Student: The target is 3-methyl-2-oxobutanoate hydroxymethyltransferase from Nonlabens: MSEKQKPAEAVRDFFDFFHKKDTVSMKLMMVDHIILNSLIISETKGRKIIHTPVDSFLKSIAQIPDSVSFEERLIQIKTTNSKDIATVNASYEFYMNEGFTHNGTNVFTLLYIDDKWKIASITDTRQYP

The starting design is a minibinder: SVRSLIKKLILSSAFGSWAAQGPYVVEQMKKNGASEEEVEEFKKLFEEAMKNADVIPDILDSD

In silico complex, binder last:
Amino acid sequence: MSEKQKPAEAVRDFFDFFHKKDTVSMKLMMVDHIILNSLIISETKGRKIIHTPVDSFLKSIAQIPDSVSFEERLIQIKTTNSKDIATVNASYEFYMNEGFTHNGTNVFTLLYIDDKWKIASITDTRQYP
Amino acid sequence: SVRSLIKKLILSSAFGSWAAQGPYVVEQMKKNGASEEEVEEFKKLFEEAMKNADVIPDILDSD
Repeated sequence: MSEKQKPAEAVRDFFDFFHKKDTVSMKLMMVDHIILNSLIISETKGRKIIHTPVDSFLKSIAQIPDSVSFEERLIQIKTTNSKDIATVNASYEFYMNEGFTHNGTNVFTLLYIDDKWKIASITDTRQYP
Repeated sequence: SVRSLIKKLILSSAFGSWAAQGPYVVEQMKKNGASEEEVEEFKKLFEEAMKNADVIPDILDSD
């Protein structure tokens, strides 16, 4: 019987909280000084790296109106796990009100602390049509 | 400015979810007394940013 959660299960739980806008539970899955980076991809204007403070990240989710549906649909998940550290690479498509907005890849880094996986960083790419 | 507002949304948003925040921002603009002209300017630039990835870097470089 395994009591240890798998890293990919932690990431799926995180996205379940995201889809419910449960930012309290999302925060509890994060280390204190989580690193949140994004790469914005433009074919003609080059690429931009942005850094998002965690409080802004969570506030942005909380501010999504209940009348708006959204989904980060995970397409392919690959996990690398060494005892107390893991990465989860998840390609995705993002939908708002059933309409595709952008796609990309998330890379989560996770650390095993206090019998659970906590997210230490999320780096994503965002490709817009 | 409208560009500055969209820049802040992009910089703060989880997973590119800023696209889902448009209606909230319009509601807040109206509550804070924004003119119909300002609201329409926001809607136009916001829609442009959603449809054309090249607009996003230009917004991020502004201000």

How does it sit?

Tutor: Every structure and outcome here is a computed prediction, with nothing measured. The binder's loop after helix 1 puts A14 against target F57 and I61, and F15 among target F14, F15, F18, F57 and I122. Helix 2 lies along target S60, Q63, I64 and P65. Helix 4 covers target I40, S42 and Y128, with D58 and D61 forming salt bridges to target K45 and K48. Each step mutates the best design so far, the reference.

Student: Is S12N+A19L predicted to improve on the start?

Tutor: No, it is a large step backward. Binder S12 had a backbone hydrogen bond to target S60, and A19 touched target T101. With both enlarged, no reliable binding pose emerges, and neither mutation can be singled out.

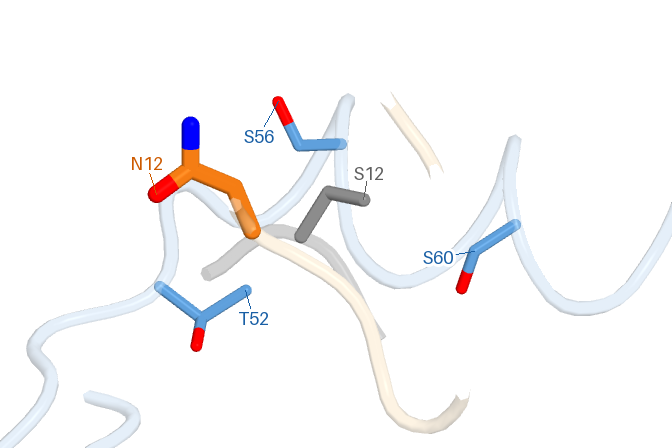
S12N beside target T52, S56 and S60, with the old side chain gray, the new one orange and target residues blue. Here and below, any dashes link polar atoms that lie close in one sampled model; a bond that most other predictions lack is treated as absent in the text.

Student: Is A14K+A53P favourable?

Tutor: It is predicted to be unfavourable, with an uncertain pose. A long, charged lysine may fit poorly where alanine met target F57 and I61, though proline also alters the residue facing target Y128.

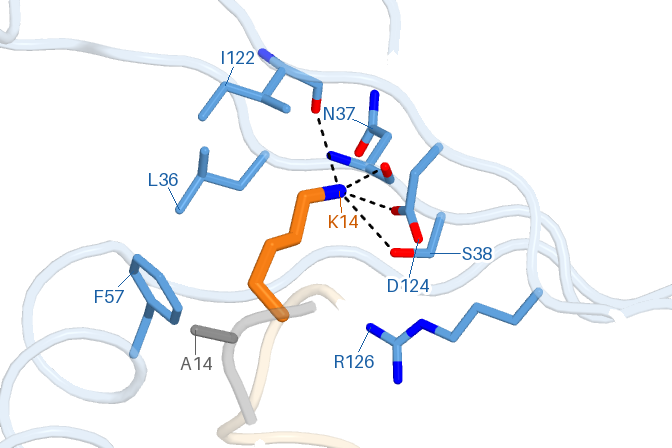
A14K with target L36, F57, I122 and D124.

Student: Is the effect of S17V+A53P positive, negative or null?

Tutor: Null in the prediction, so the reference stays. V17 adds contact with target F18 and P53 still meets target Y128, but binder S12 loses its hydrogen bond and F15 some packing. Proline seems tolerable, which points to lysine as the previous step's difficulty.

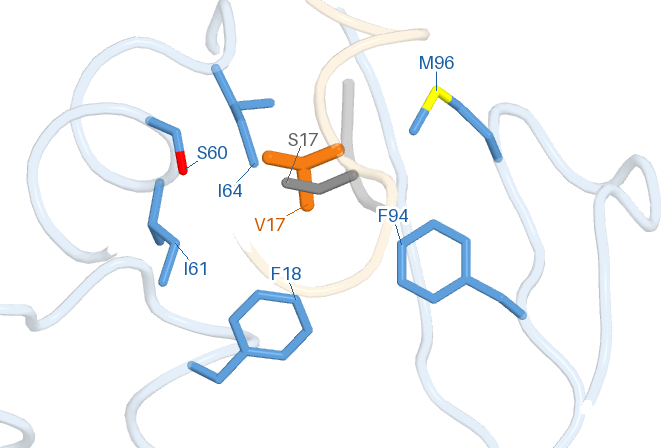
S17V with target F18, S60 and I64.

Student: Does S13Q+F15H+A53V+D54L improve things?

Tutor: No, it is predicted to be far worse and cannot be placed reliably. Histidine makes a greasy contact more polar, and leucine cannot reproduce binder D54's hydrogen bonds to target S42 and T44. Either could matter.

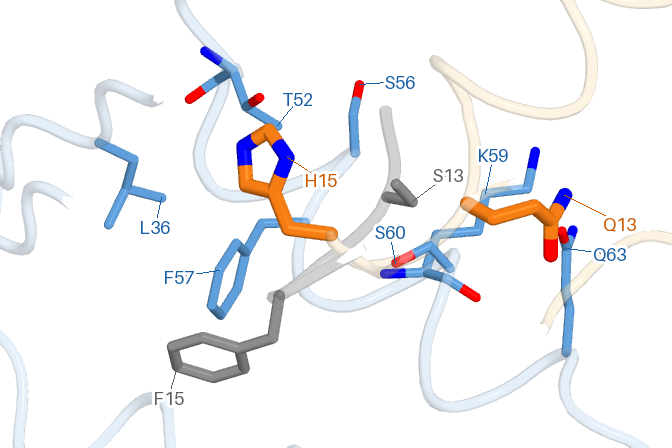
F15H and S13Q, overlaid on the earlier pose, near target F57 and S60.

Student: Would Y24W+D54Q+I56S+D61E help binding?

Tutor: The prediction is strongly unfavourable, leaving no dependable pose. Serine gives up the hydrophobic bulk binder I56 laid against target I40 and Y128. The other mutations alter contacts with target P65, S42 and K48, so the blame is uncertain.

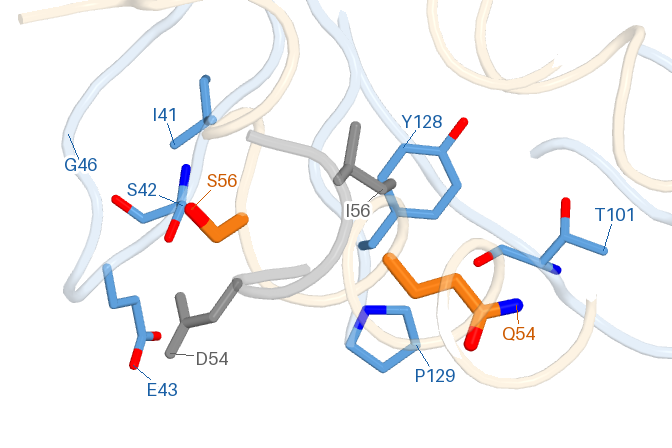
D54Q and I56S, overlaid on the earlier pose, near target S42 and Y128.

Student: What is the effect of I10L+L11G+A14G+Y24F?

Tutor: Strongly negative, as modelled, and the placement is unclear. The glycines remove side chains that met target I50, F57 and I61, and may also loosen the binder's backbone.

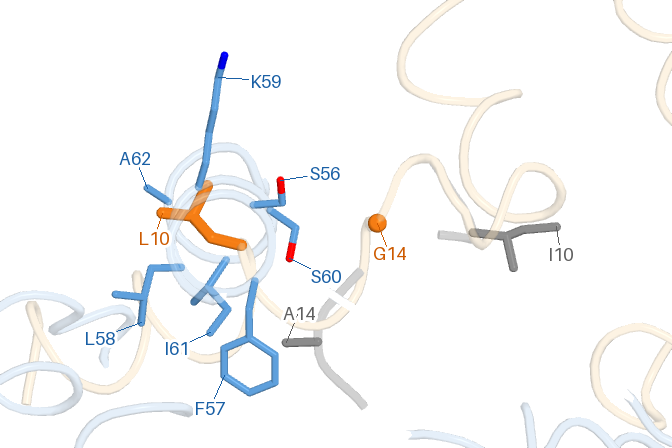
A14G and I10L, overlaid on the earlier pose, near target F57, S60 and I61.

Student: Is P57I+D58N an improvement?

Tutor: Yes, a predicted improvement, and it becomes the reference. I57 keeps proline's contacts with target S42, K45 and K48 and adds R47, while binder A53 now reaches target S42. N58 gives up the salt bridge to target K45. Isoleucine may suit the long hydrocarbon stems of these basic residues, but neither mutation is tested alone.

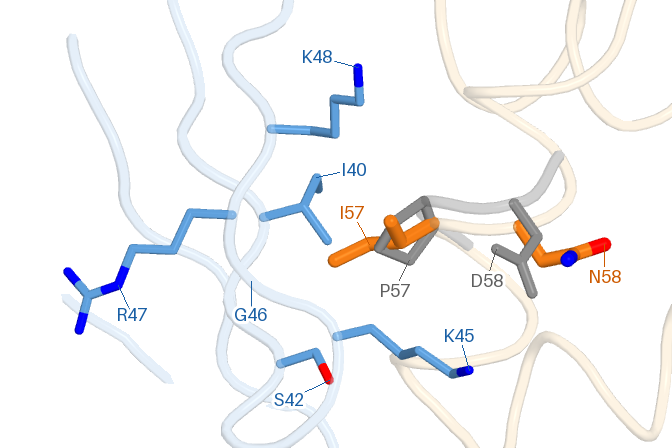
P57I and D58N with target S42, K45, R47 and K48.

Student: Is I10D+F15N+K51S+A53G a favourable change?

Tutor: No, it is predicted to be much worse, with no settled pose. Binder I10 and K51 only grazed the target. Likelier causes are a small polar asparagine in F15's hydrophobic site, or glycine losing the contacts with target S42 and Y128.

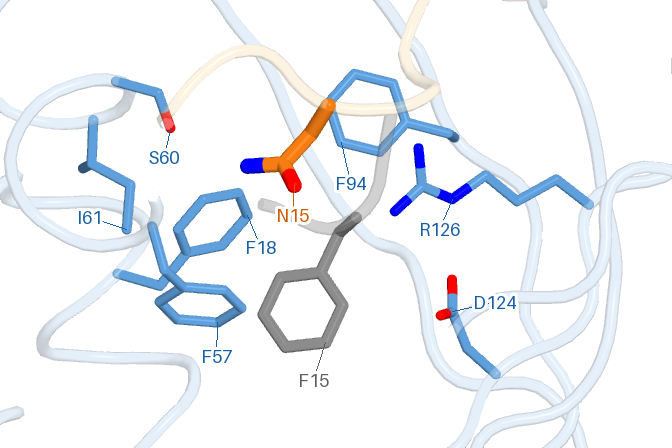
F15N, overlaid on the earlier pose, near target F18, F57 and F94.

Student: Which way does S12N+F15Q go?

Tutor: Sharply negative in the model, without a trustworthy pose. Binder S12 only brushes the target in this reference, while F15 is surrounded by it. Glutamine may be a poor substitute for the ring in this arrangement of the loop.

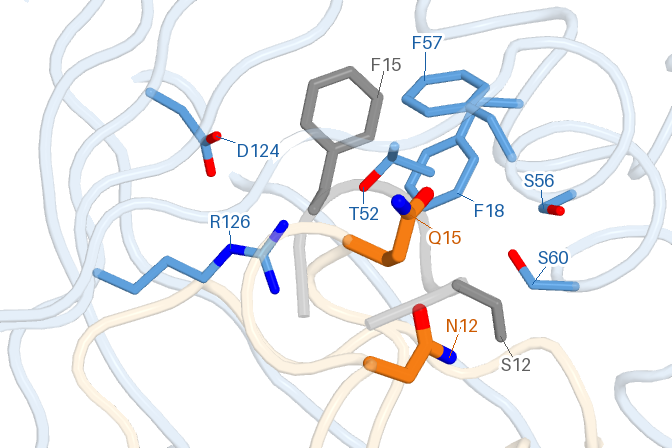
F15Q and S12N, overlaid on the earlier pose, near target F18, F57 and S60.

Student: Does S13E+Q21S beat the reference?

Tutor: No, it falls far behind in the prediction and finds no clear placement. Serine is probably too short for binder Q21's hydrogen bonds to target S60 and Q63. S13 bonded to target R126 through its backbone, so a glutamate there need not gain a salt bridge.

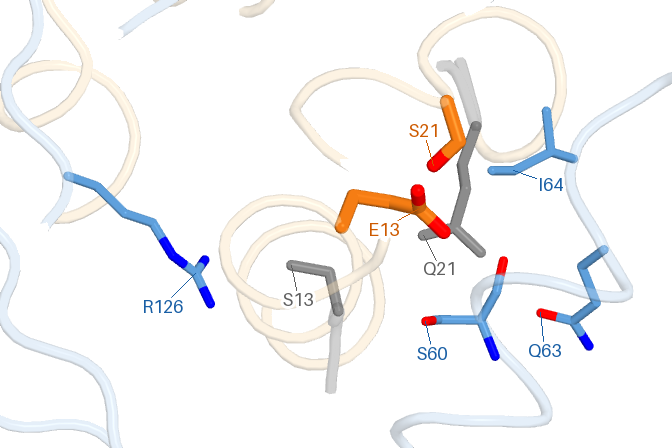
Q21S and S13E, overlaid on the earlier pose, near target S60, Q63 and R126.

Student: Is A14T+A19Q good for binding?

Tutor: It is predicted to be very unfavourable, and the pose is unresolved. Branched threonine could crowd alanine's spot beside target F57 and I61. Binder A19 hardly reached target M96 and T101, so its contacts explain little.

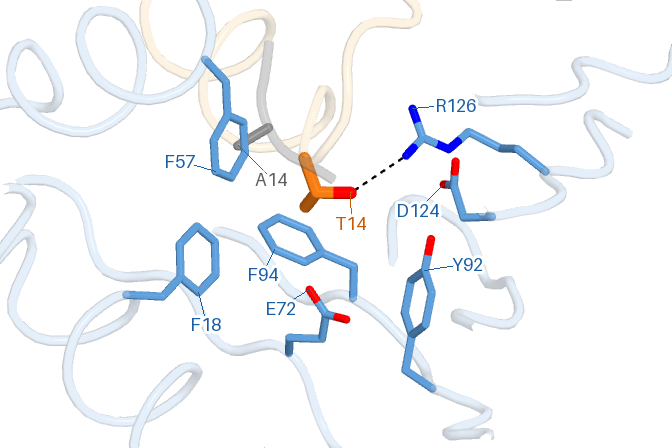
A14T with target F18, F57 and F94.

Student: What does S13N+S17P do?

Tutor: Its computed effect is strongly negative, with no credible pose. Binder S13 bonded to target R126 and S17 touched target F18. Proline restricts the backbone and removes its amide hydrogen, which could distort this loop.

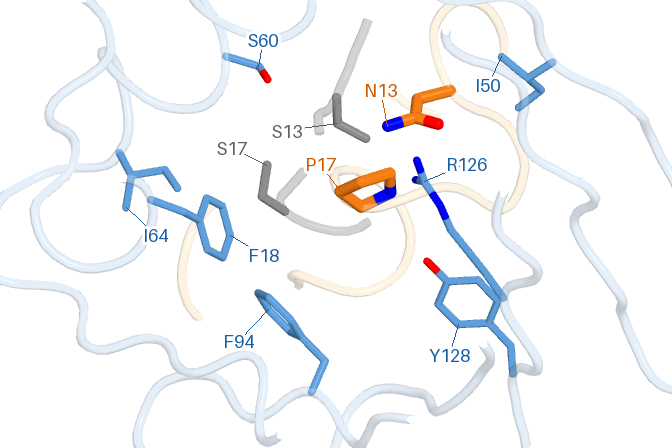
S17P and S13N with target F18, S60 and R126.

Student: Is S12P+P23L+Y24N+A53L an advance?

Tutor: No, a large predicted setback, with the binder's position in doubt. It moves proline out of helix 2 and into helix 1, removes the ring lying against target Q63 and P65, and adds bulk by target Y128. These effects cannot be separated.

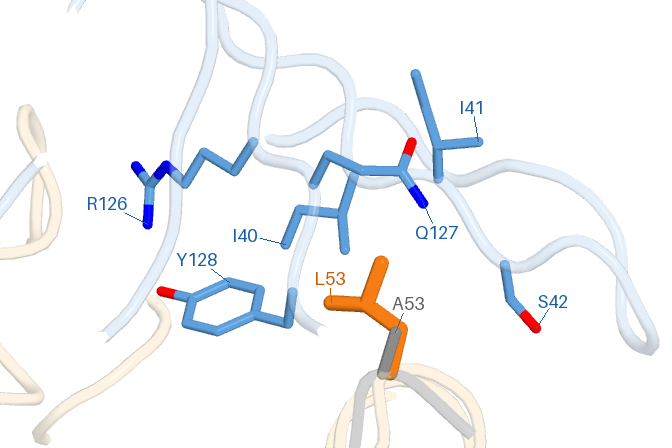
A53L with target I40, S42 and Y128.

Student: Is A14K+F15Q+A19L+A53P favourable?

Tutor: Yes, strongly favourable in the prediction, and it becomes the reference. The pose shifts. K14 lays its hydrocarbon stem against target L36, F57 and I122, hydrogen-bonds to the backbone of N37 and I122, and forms a salt bridge with D124. Q15 leaves phenylalanine's aromatic site and hydrogen-bonds to target D124 and the L39 backbone. L19 meets target T101, and P53 adds target I41. Binder L11 and S13 lose their bonds to target T52 and R126, while S12, S13 and G16 gain bonds to target S56, S60 and H102, respectively.

Each mutation appeared earlier without a gain. Plausibly K14 and Q15 need each other to seat the loop this way, though no variant isolates that pair.

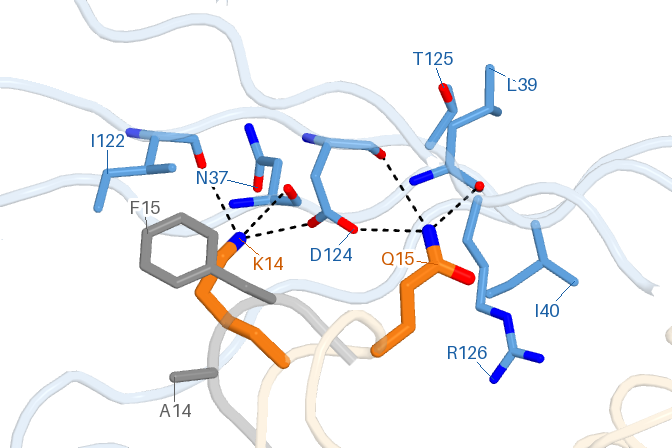
F15Q and A14K, with the old binder overlaid on the new pose, near target N37, L39, I122 and D124.

Student: What is the effect of L11V+S13G+A20V+Y24L?

Tutor: Strongly negative, as predicted. V20 reaches target V68, F94 and M96, but G13 and L24 cannot make the side-chain hydrogen bonds to target S60 and Q63. Binder Q15 moves toward target F18 and F57 and loses its L39 bond, suggesting the loop slips toward its old position.

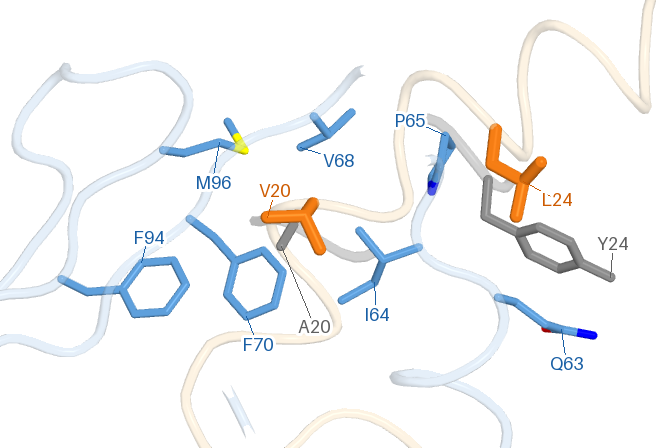
A20V and Y24L with target Q63, I64, F94 and M96.

Student: Does I10H+P53A improve on the reference?

Tutor: No, it is modelled as far worse, with no convincing pose. Binder I10 only skimmed target I50, whereas P53 sat against target I41, S42 and Y128. The shifted pose may depend on proline's shape, though histidine could also be responsible.

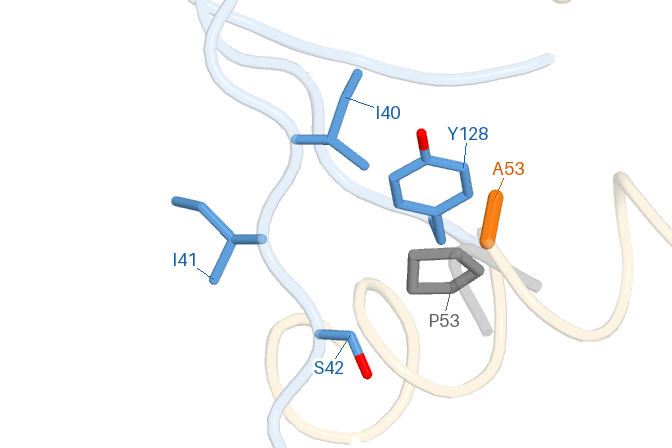
P53A, overlaid on the earlier pose, near target I41, S42 and Y128.

Student: Is L11E+S12N a helpful change?

Tutor: It is predicted to be very harmful. E11 gains a backbone bond to target T52, but N12 loses serine's bond to target S56. Binder Q15 also loses its bonds to the backbone of target L39 and D124, so changes in helix 1 seem to disturb the loop.

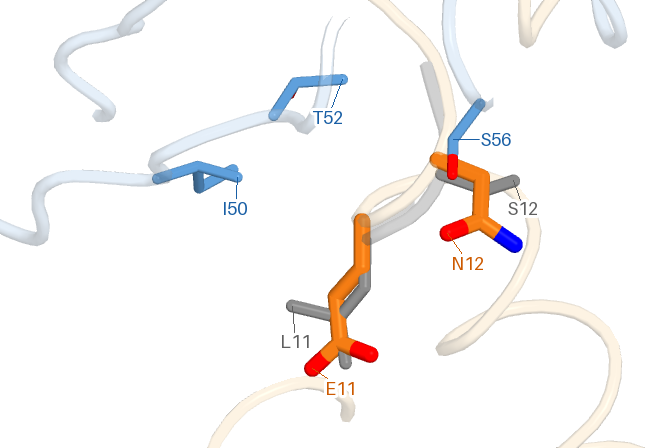
S12N and L11E with target I50, T52 and S56.

Student: How does L11I+K14R+E27Y+L60M come out?

Tutor: Strongly negative in the prediction. R14 keeps lysine's contacts and M60 keeps leucine's, but Y27 lets go of target P65. I11 bonds to target T52, while binder S12 and S13 lose their bonds to target S56 and S60, and Q15 leaves target S38. The contacts don't identify a single cause.

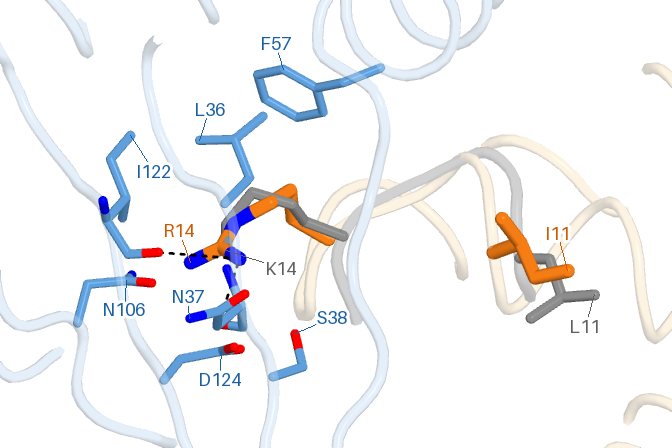
K14R and L11I with target L36, N37, I122 and D124.

Student: Which design is best overall?

Tutor: The one carrying P57I+D58N and A14K+F15Q+A19L+A53P, predicted to bind far better than the start, with a confidently modelled interface: SVRSLIKKLILSSKQGSWLAQGPYVVEQMKKNGASEEEVEEFKKLFEEAMKNPDVIINILDSD

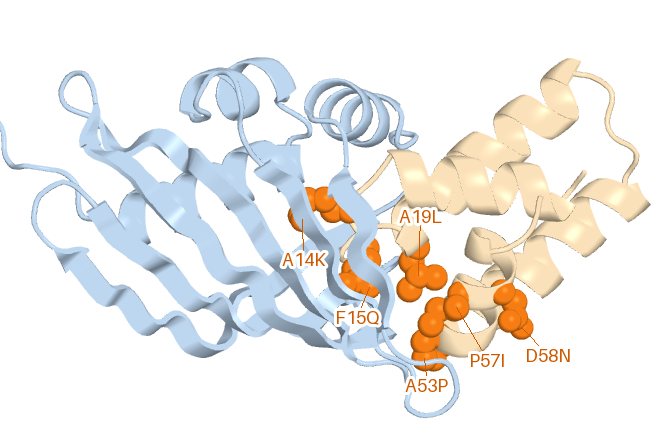
The final complex, target pale blue and binder pale orange, with side chains that differ from the start as orange spheres.

Student: What does this target want from a binder?

Tutor: The predictions favour lysine at binder position 14 together with glutamine at 15, supplying charge and hydrogen bonds to target D124 and the nearby strand backbones. Serines at 12 and 13 bond to target S56 and S60. Along helix 2, they favour hydrophobic W18 against target I40 and I50, small A20 by target I64, and Q21 and Y24 against target S60 and Q63. Along helix 4, they favour proline at 53 and isoleucines at 56 and 57 over the target's I40 to K48 stretch, with D54 bonding to target S42 and T44, and D61 pairing with target K48.

They argue against adding K14 or Q15 without the other, or stripping away those hydrogen-bonding side chains. Replacing L11 also looks risky: in the shifted pose, every such variant regains the bond to target T52 and fares far worse. Since mutations always come in groups, these preferences for individual positions remain inferences.